Mutational analysis of a minibinder against a DUF4442 domain-containing protein

The target was a DUF4442 domain-containing protein from Mycobacteriales.

Target sequence: MDHAAMGELVMAGFQKLGFIQFAGVEGVEYLPGRNVVSMASKPEHLNHNGDVHAAILFGLAETAAMGASISGIVDLMGETFIVARDGRIEYLARAKGEAGPFRATSEIGAAELEQVRADIAAQRPIELAMPVDITDSTGKSVAAASFTAVIRPRRK

Starting binder sequence: QEPSESEREEALKEILKAAKESGFSDKELDIIEKQANSENGWESILVLALIVAAASGGKVIDLLFRLL

Predicted complex (target, then binder):
Amino acid sequence: MDHAAMGELVMAGFQKLGFIQFAGVEGVEYLPGRNVVSMASKPEHLNHNGDVHAAILFGLAETAAMGASISGIVDLMGETFIVARDGRIEYLARAKGEAGPFRATSEIGAAELEQVRADIAAQRPIELAMPVDITDSTGKSVAAASFTAVIRPRRK
Amino acid sequence: QEPSESEREEALKEILKAAKESGFSDKELDIIEKQANSENGWESILVLALIVAAASGGKVIDLLFRLL
Repeated sequence: MDHAAMGELVMAGFQKLGFIQFAGVEGVEYLPGRNVVSMASKPEHLNHNGDVHAAILFGLAETAAMGASISGIVDLMGETFIVARDGRIEYLARAKGEAGPFRATSEIGAAELEQVRADIAAQRPIELAMPVDITDSTGKSVAAASFTAVIRPRRK
Repeated sequence: QEPSESEREEALKEILKAAKESGFSDKELDIIEKQANSENGWESILVLALIVAAASGGKVIDLLFRLL
């Protein structure tokens, strides 16, 4: 299995989802344990103050987190179940529409990914916290989130 | 047990059909076909079916039950 090619297909699949199409979320980088996505500002995102709606930022964060949770175990998708259990977001600064595009980055370290893979091999279920940072066009953090991915080995 | 060559070819046809209907580009369809025909073809077929099912709102779900 060519992991880079399969990762490209995973990202292409995310691009077909209705929310992703509506919000205009695009992939920037998809590597084992790392997902970076970008969202250009659209009028449909904005509230009456010209800021990106909180729900749009939550959806952007979820996209980054859930893509990242899969990115290091694409080869194991047939052996596991992966679902989002919950998510939490903090809105750190105004996300003015004019400060777009916005980037959402989710990443876990190589050691954490290695442990996830070992737990799958040992038939142990995992609750993996996927952190997200959302930055505006200047690199300023406007939101921080965490999503818990539940990863369970498939029983036979 | 890995599927026969005939079973793999049929699964790939189902996957490609569903991917095309879900808006995967010709380039992406070529990647799907190349991975399905690689030396790790059974594991690739299963992962490809999962990707397309997720993207399509459940197309190929019957295929996934047979594979899983």

All structures were computer models, and all effects on binding were predicted from them rather than measured.

(1) Applied to the starting binder, which was the first baseline, S44L was predicted to be highly detrimental to binding. The serine, in helix 3, had only grazed target M1 and M6, and with leucine no reliable complex was obtained. The site may have had too little room for a larger side chain.

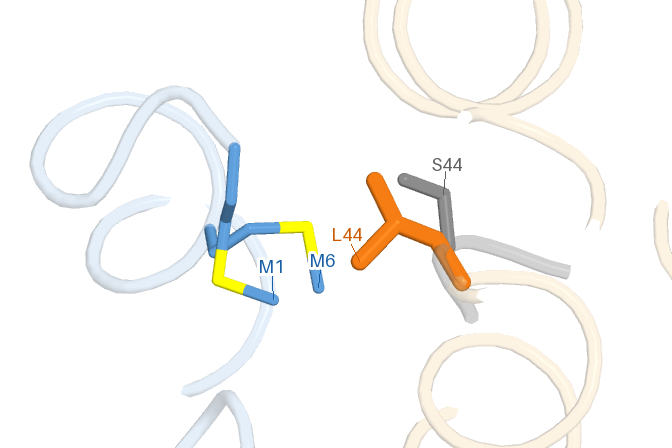
S44L is shown beside target M1 and M6, with the old side chain in gray, the new one in orange and target residues in blue. The close-ups each come from a single predicted structure, whose polar contacts are dashed; only those that persist from model to model count as bonds in the text.

(2) Given L48F, predicted binding dropped sharply. The leucine, in helix 3, had rested against target M6, whereas the phenylalanine candidate found no dependable position on the target. Both residues are hydrophobic, so the size and rigidity of the ring were the likelier problem.

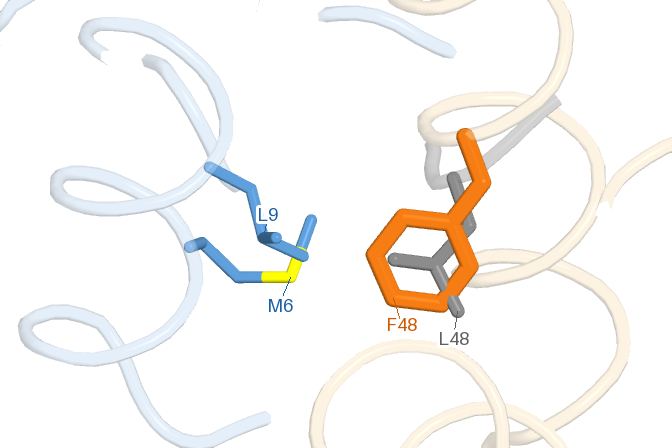
L48F is shown with target M6 and L9.

(3) With F24M, modelled binding suffered greatly. This loop phenylalanine had covered target A12, G13 and K16, and methionine left the docking uncertain. Alanine and glycine expose a shallow patch of helix, which a flat ring probably covered better than a flexible chain could.

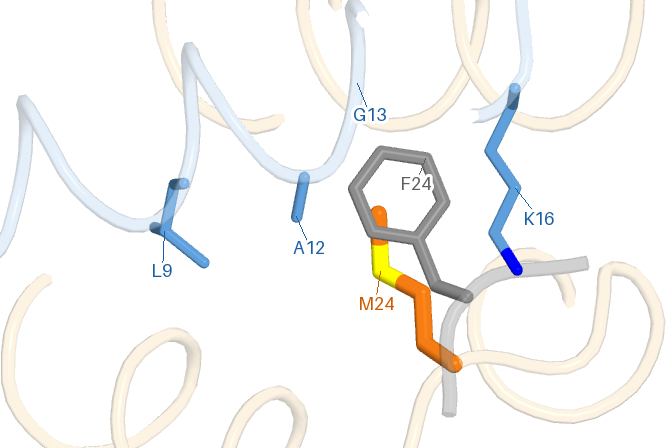
F24M is shown with target L9, A12, G13 and K16.

(4) E43I, in helix 3, was predicted to be detrimental to binding. The glutamate had made only marginal contact with target M1, and the isoleucine candidate could not be placed reliably. So faint a contact did not explain the loss.

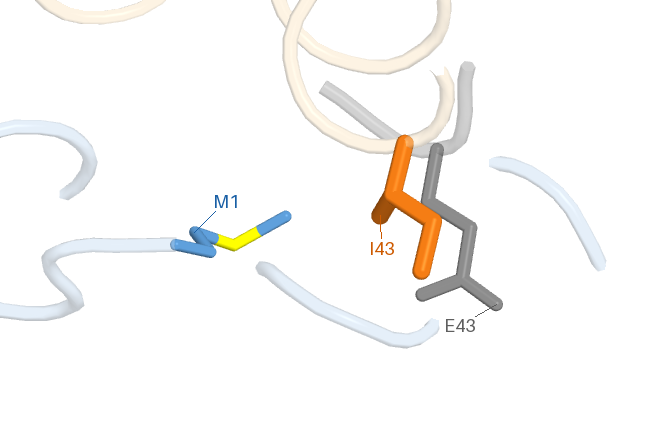
E43I is shown with target M1.

(5) Expected binding fell steeply with F24I. No trustworthy complex remained once isoleucine replaced the loop ring that lay over target A12, G13 and K16. Together with F24M, this suggested that the patch required aromatic shape as well as hydrophobicity.

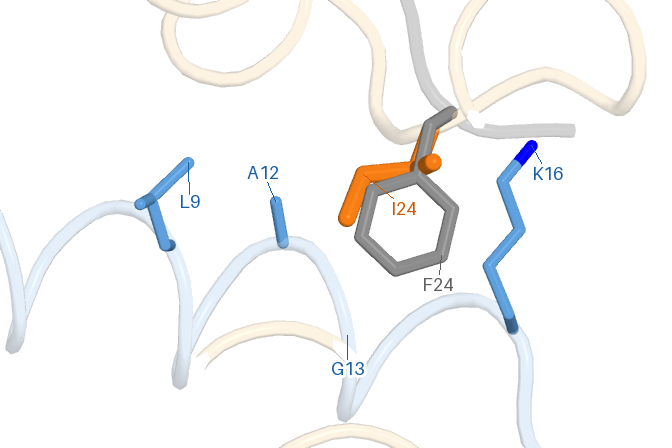
F24I is shown with target L9, A12, G13 and K16.

(6) In the case of G23A, computed binding suffered severely. The loop glycine had just reached target K16, and alanine gave no well-defined binding mode. Glycine permits backbone angles that other residues disfavor, and the loop may have needed them to position binder F24.

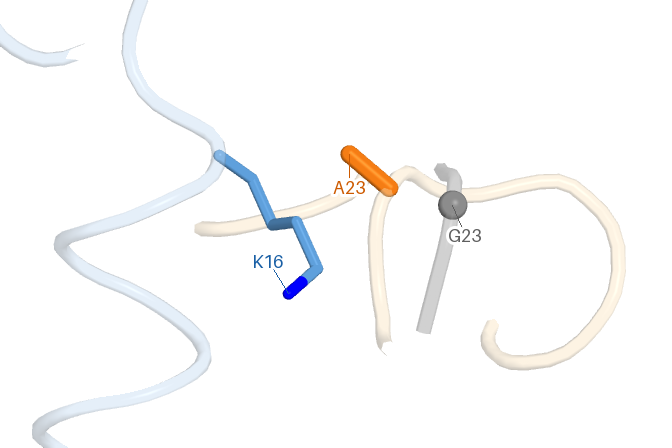
G23A is shown near target K16, with the variant superimposed on the baseline's pose.

(7) L50V, in helix 3, was predicted to be beneficial. Valine kept the leucine's contact with target M77. Binder V47 gained target V74 and D75 and binder I51 gained M77, while binder L46 lost its packing against target G78. The shorter side chain seemingly let the helix settle closer to this surface. The candidate became the baseline.

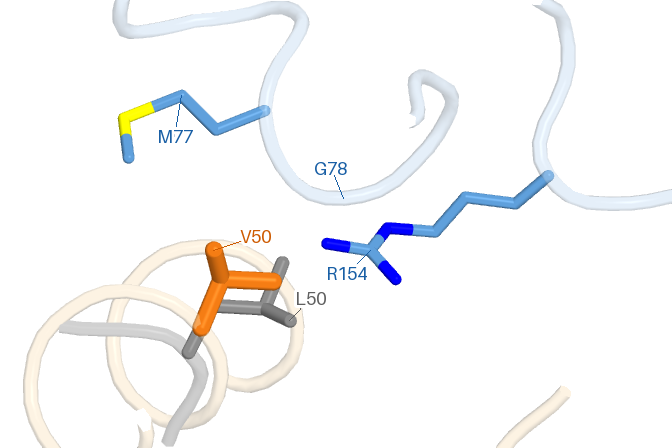
L50V is shown with target M77, G78 and R154.

(8) Given A55L, predicted binding dropped sharply. The alanine, in helix 3, had fitted against target G13 and K16, and leucine yielded no reliable complex. A glycine lets a partner helix approach closely, which probably left space for little more than a methyl group.

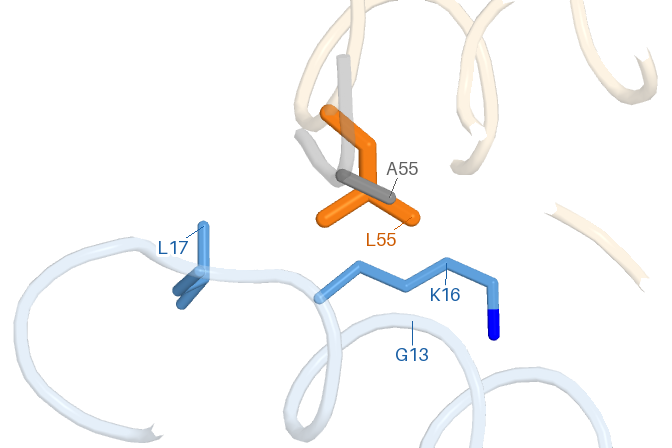
A55L is shown with target G13, K16 and L17.

(9) With S22L, in helix 1, modelled binding improved. Serine and leucine alike only brushed target K16. Binder E28 meanwhile gained packing against target L9 and lost its salt bridge to K16. Any benefit was probably indirect, perhaps through firmer support of the adjoining loop. The new baseline carried L50V and S22L.

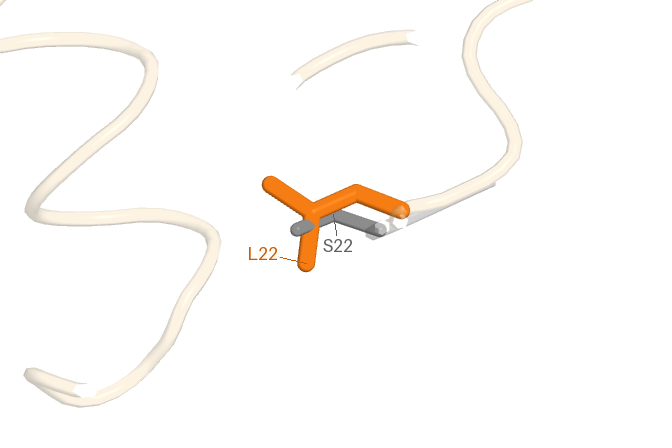
S22L is shown, with no target residue close enough to be drawn.

(10) A53V was predicted to be neutral for binding. Neither residue at this helix 3 position made a lasting contact with the target, so the added bulk presumably had little bearing on the interface. The mutation was not retained.

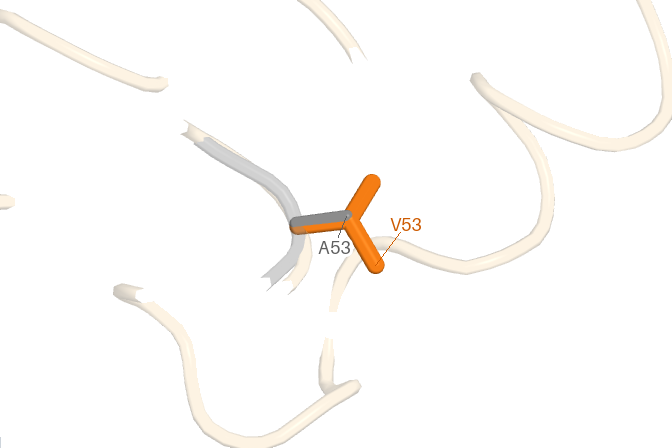
A53V is shown, with no target residue near enough to appear.

(11) Expected binding fell greatly with A55V. Valine still met target G13 and K16 from helix 3, but binder I51 lost target L9, and the return of the salt bridge from binder E28 to K16 did not compensate. As with leucine, extra bulk appeared to disturb a close fit between the helices.

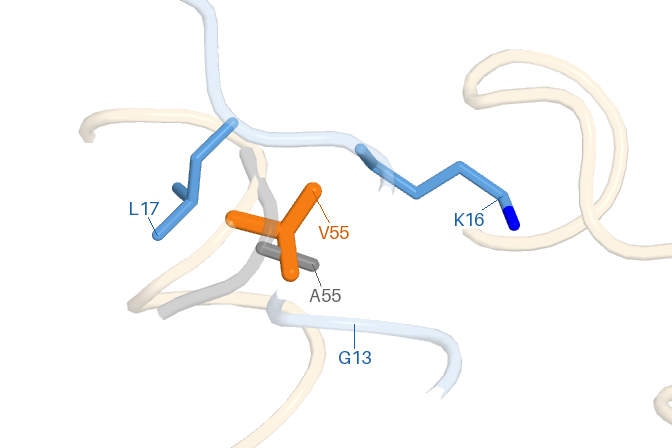
A55V is shown with target G13, K16 and L17.

(12) When A55L was tested again, now on the baseline containing S22L, computed binding once more suffered severely. The alanine's fit against target G13 and K16 gave way to an uncertain docking, reinforcing the inference that this position had to stay small.

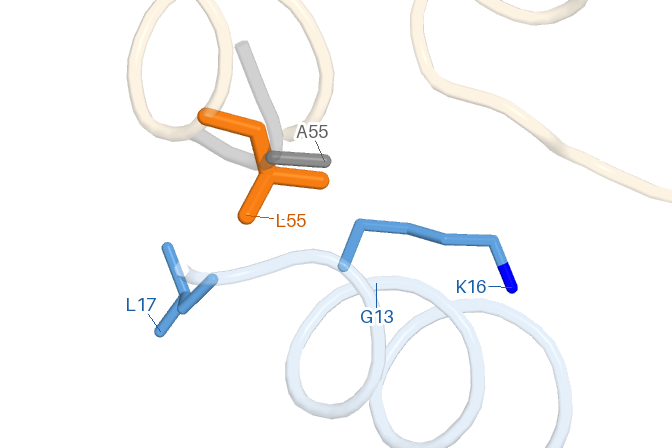
A55L is shown in the S22L background with target G13, K16 and L17.

(13) Q35L, in helix 2, was predicted to be highly detrimental. The glutamine had hydrogen-bonded to the backbone of target D2 and lain against D2 and M6. Leucine contacted target A5 and M6 but could not form that bond, and binder E28 lost target L9. Nonpolar contact was apparently a poor substitute for a polar anchor.

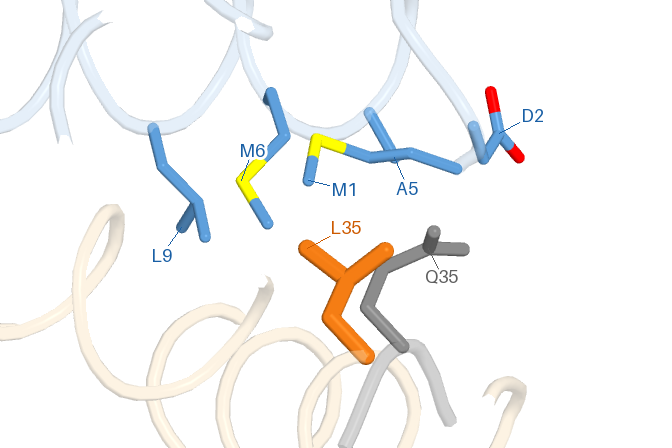
Q35L is shown with target M1, D2, A5, M6 and L9.

(14) Given I32L, in helix 2, predicted binding dropped. Both isomers contacted target L9, but with leucine binder E28 lost L9, and binder Q35 exchanged packing on target D2 for A5. Moving the side-chain branch may have shifted the helix into a poorer fit.

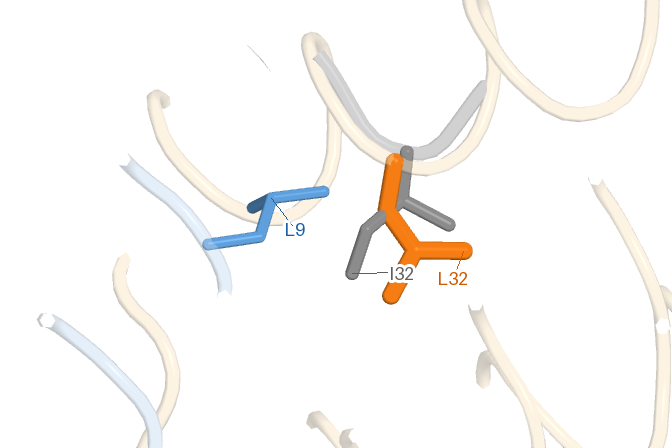
I32L is shown with target L9.

(15) With L68V, modelled binding was essentially unaffected. The C-terminal leucine had leaned on target R154, which the shorter valine scarcely reached, so this contact seemed to contribute little. The baseline kept leucine.

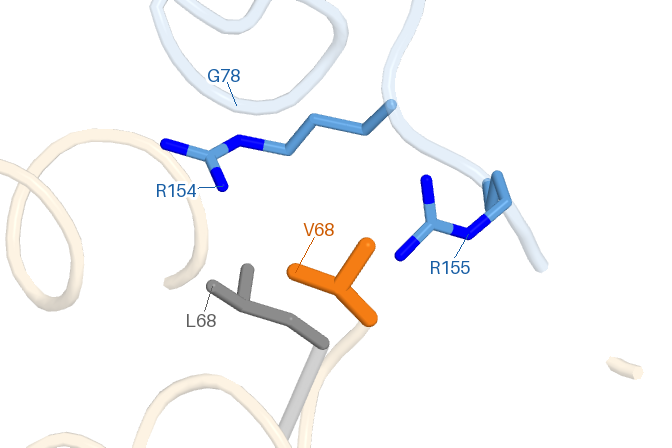
L68V is shown with target G78, R154 and R155.

(16) L46K, in helix 3, was predicted to be beneficial. Lysine, like leucine, only skimmed target G78. Binder L68 gained packing against G78, and binder E43 came close to the similarly charged target E79. The lysine may have offset that repulsion, although it formed no salt bridge to the target and the cause remained uncertain. L46K joined the baseline.

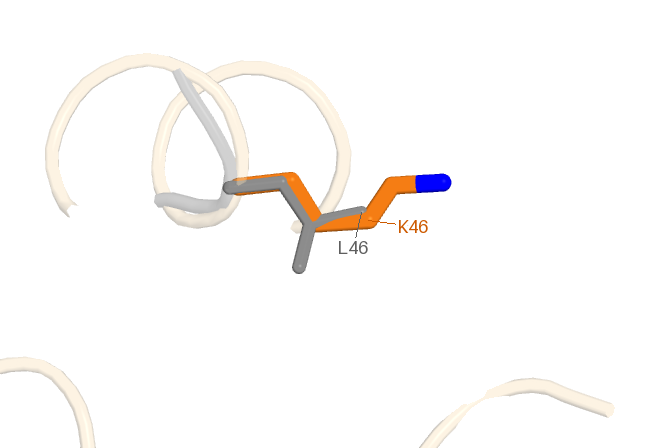
L46K is shown, with no target residue within drawing range.

(17) Expected binding stayed about level with E28Q, in helix 2. The glutamate had lain against target L9 and A12, and glutamine kept only L9. Neither the charge nor the A12 contact seemed important, consistent with the earlier tolerated loss of this residue's salt bridge. The mutation was not carried forward.

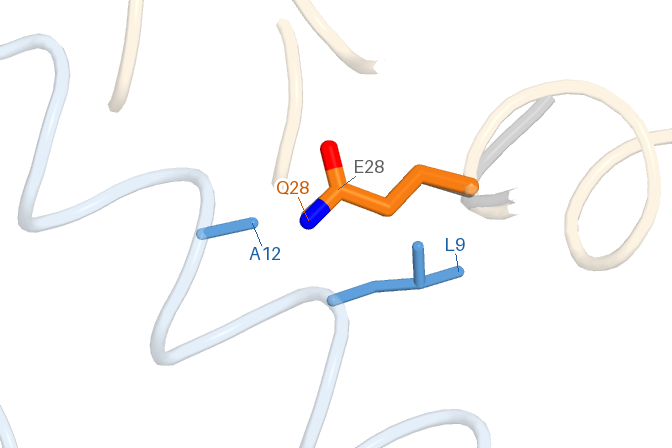
E28Q is shown with target L9 and A12.

(18) In the case of S44R, in helix 3, computed binding suffered. Arginine packed against target M1, where serine had only grazed M1 and M6. However, binder Q35 lost its hydrogen bond and packing with target D2, and binder V47 lost M1. As with S44L, a larger residue probably crowded the target's N-terminus.

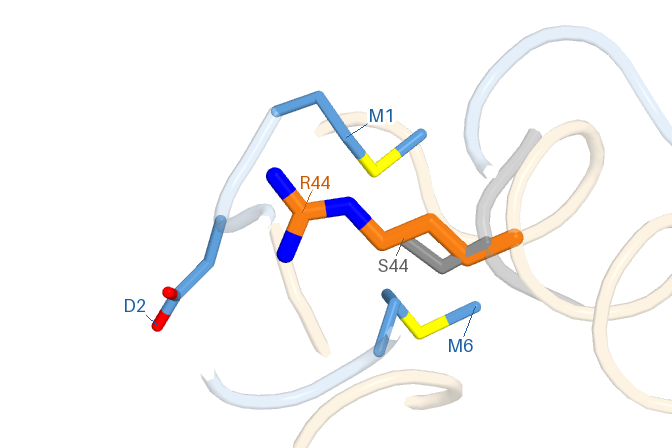
S44R is shown with target M1, D2 and M6.

(19) K27R, in helix 2, was predicted to be neutral. Lysine had hardly reached target E8, whereas arginine formed a salt bridge with it, and a backbone hydrogen bond appeared between binder L68 and target K156. Exposed polar contacts often gain little because they replace interactions with water, which may have applied here. The baseline was unchanged.

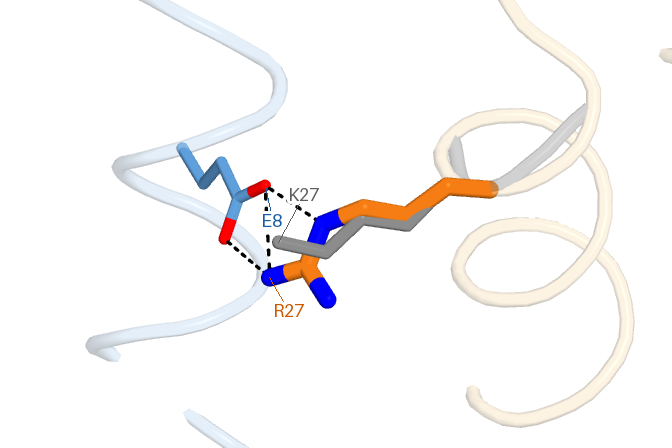
K27R is shown with target E8.

The best design overall was the candidate from paragraph 16, combining S22L, L46K and L50V. It was predicted to bind far better than the starting binder, and its interface was modelled with confidence.

Final binder sequence: QEPSESEREEALKEILKAAKELGFSDKELDIIEKQANSENGWESIKVLAVIVAAASGGKVIDLLFRLL

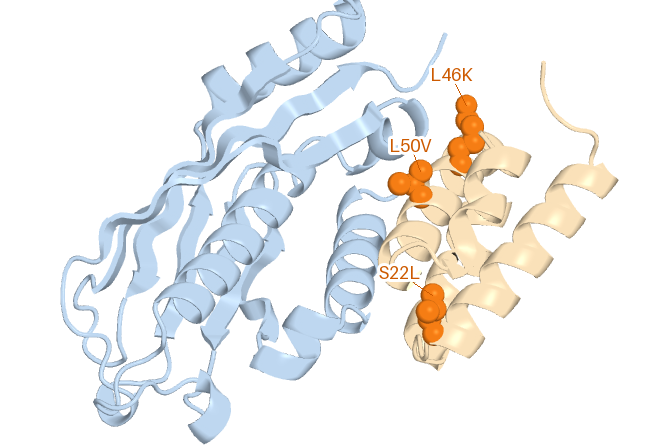
The final complex is shown with the target in pale blue, the binder in pale orange and side chains that differ from the start as orange spheres.

Taken together, the predictions favored a close, mostly hydrophobic fit to the target's N-terminal helix and the patch around its M77. On the binder, this meant an aromatic F24 over target A12, G13 and K16, preceded by G23, whose backbone hydrogen-bonded to K16 in the final model. It also meant a small A55 opposite target G13, and a polar Q35 bonded to the backbone of target D2, with a small S44 nearby. Aliphatic side chains supplied the rest: binder I31, I32 and I51 around target L9, binder V47 and L48 against target M6, and binder V47, V50 and I51 against target M77. Valine was preferred to leucine at binder position 50, and at the margins L22 and K46 were favored, probably for indirect reasons.

The predictions disfavored enlarging binder positions 23, 44, 48 or 55, replacing the ring at 24, and putting the tested hydrophobic residues at 35 or 43. Even exchanging isoleucine for leucine at 32 carried a modelled cost. Salt bridges to target E8 or K16 showed no predicted advantage, so shape and the backbone hydrogen bond to target D2 appeared to matter more than added charge pairs.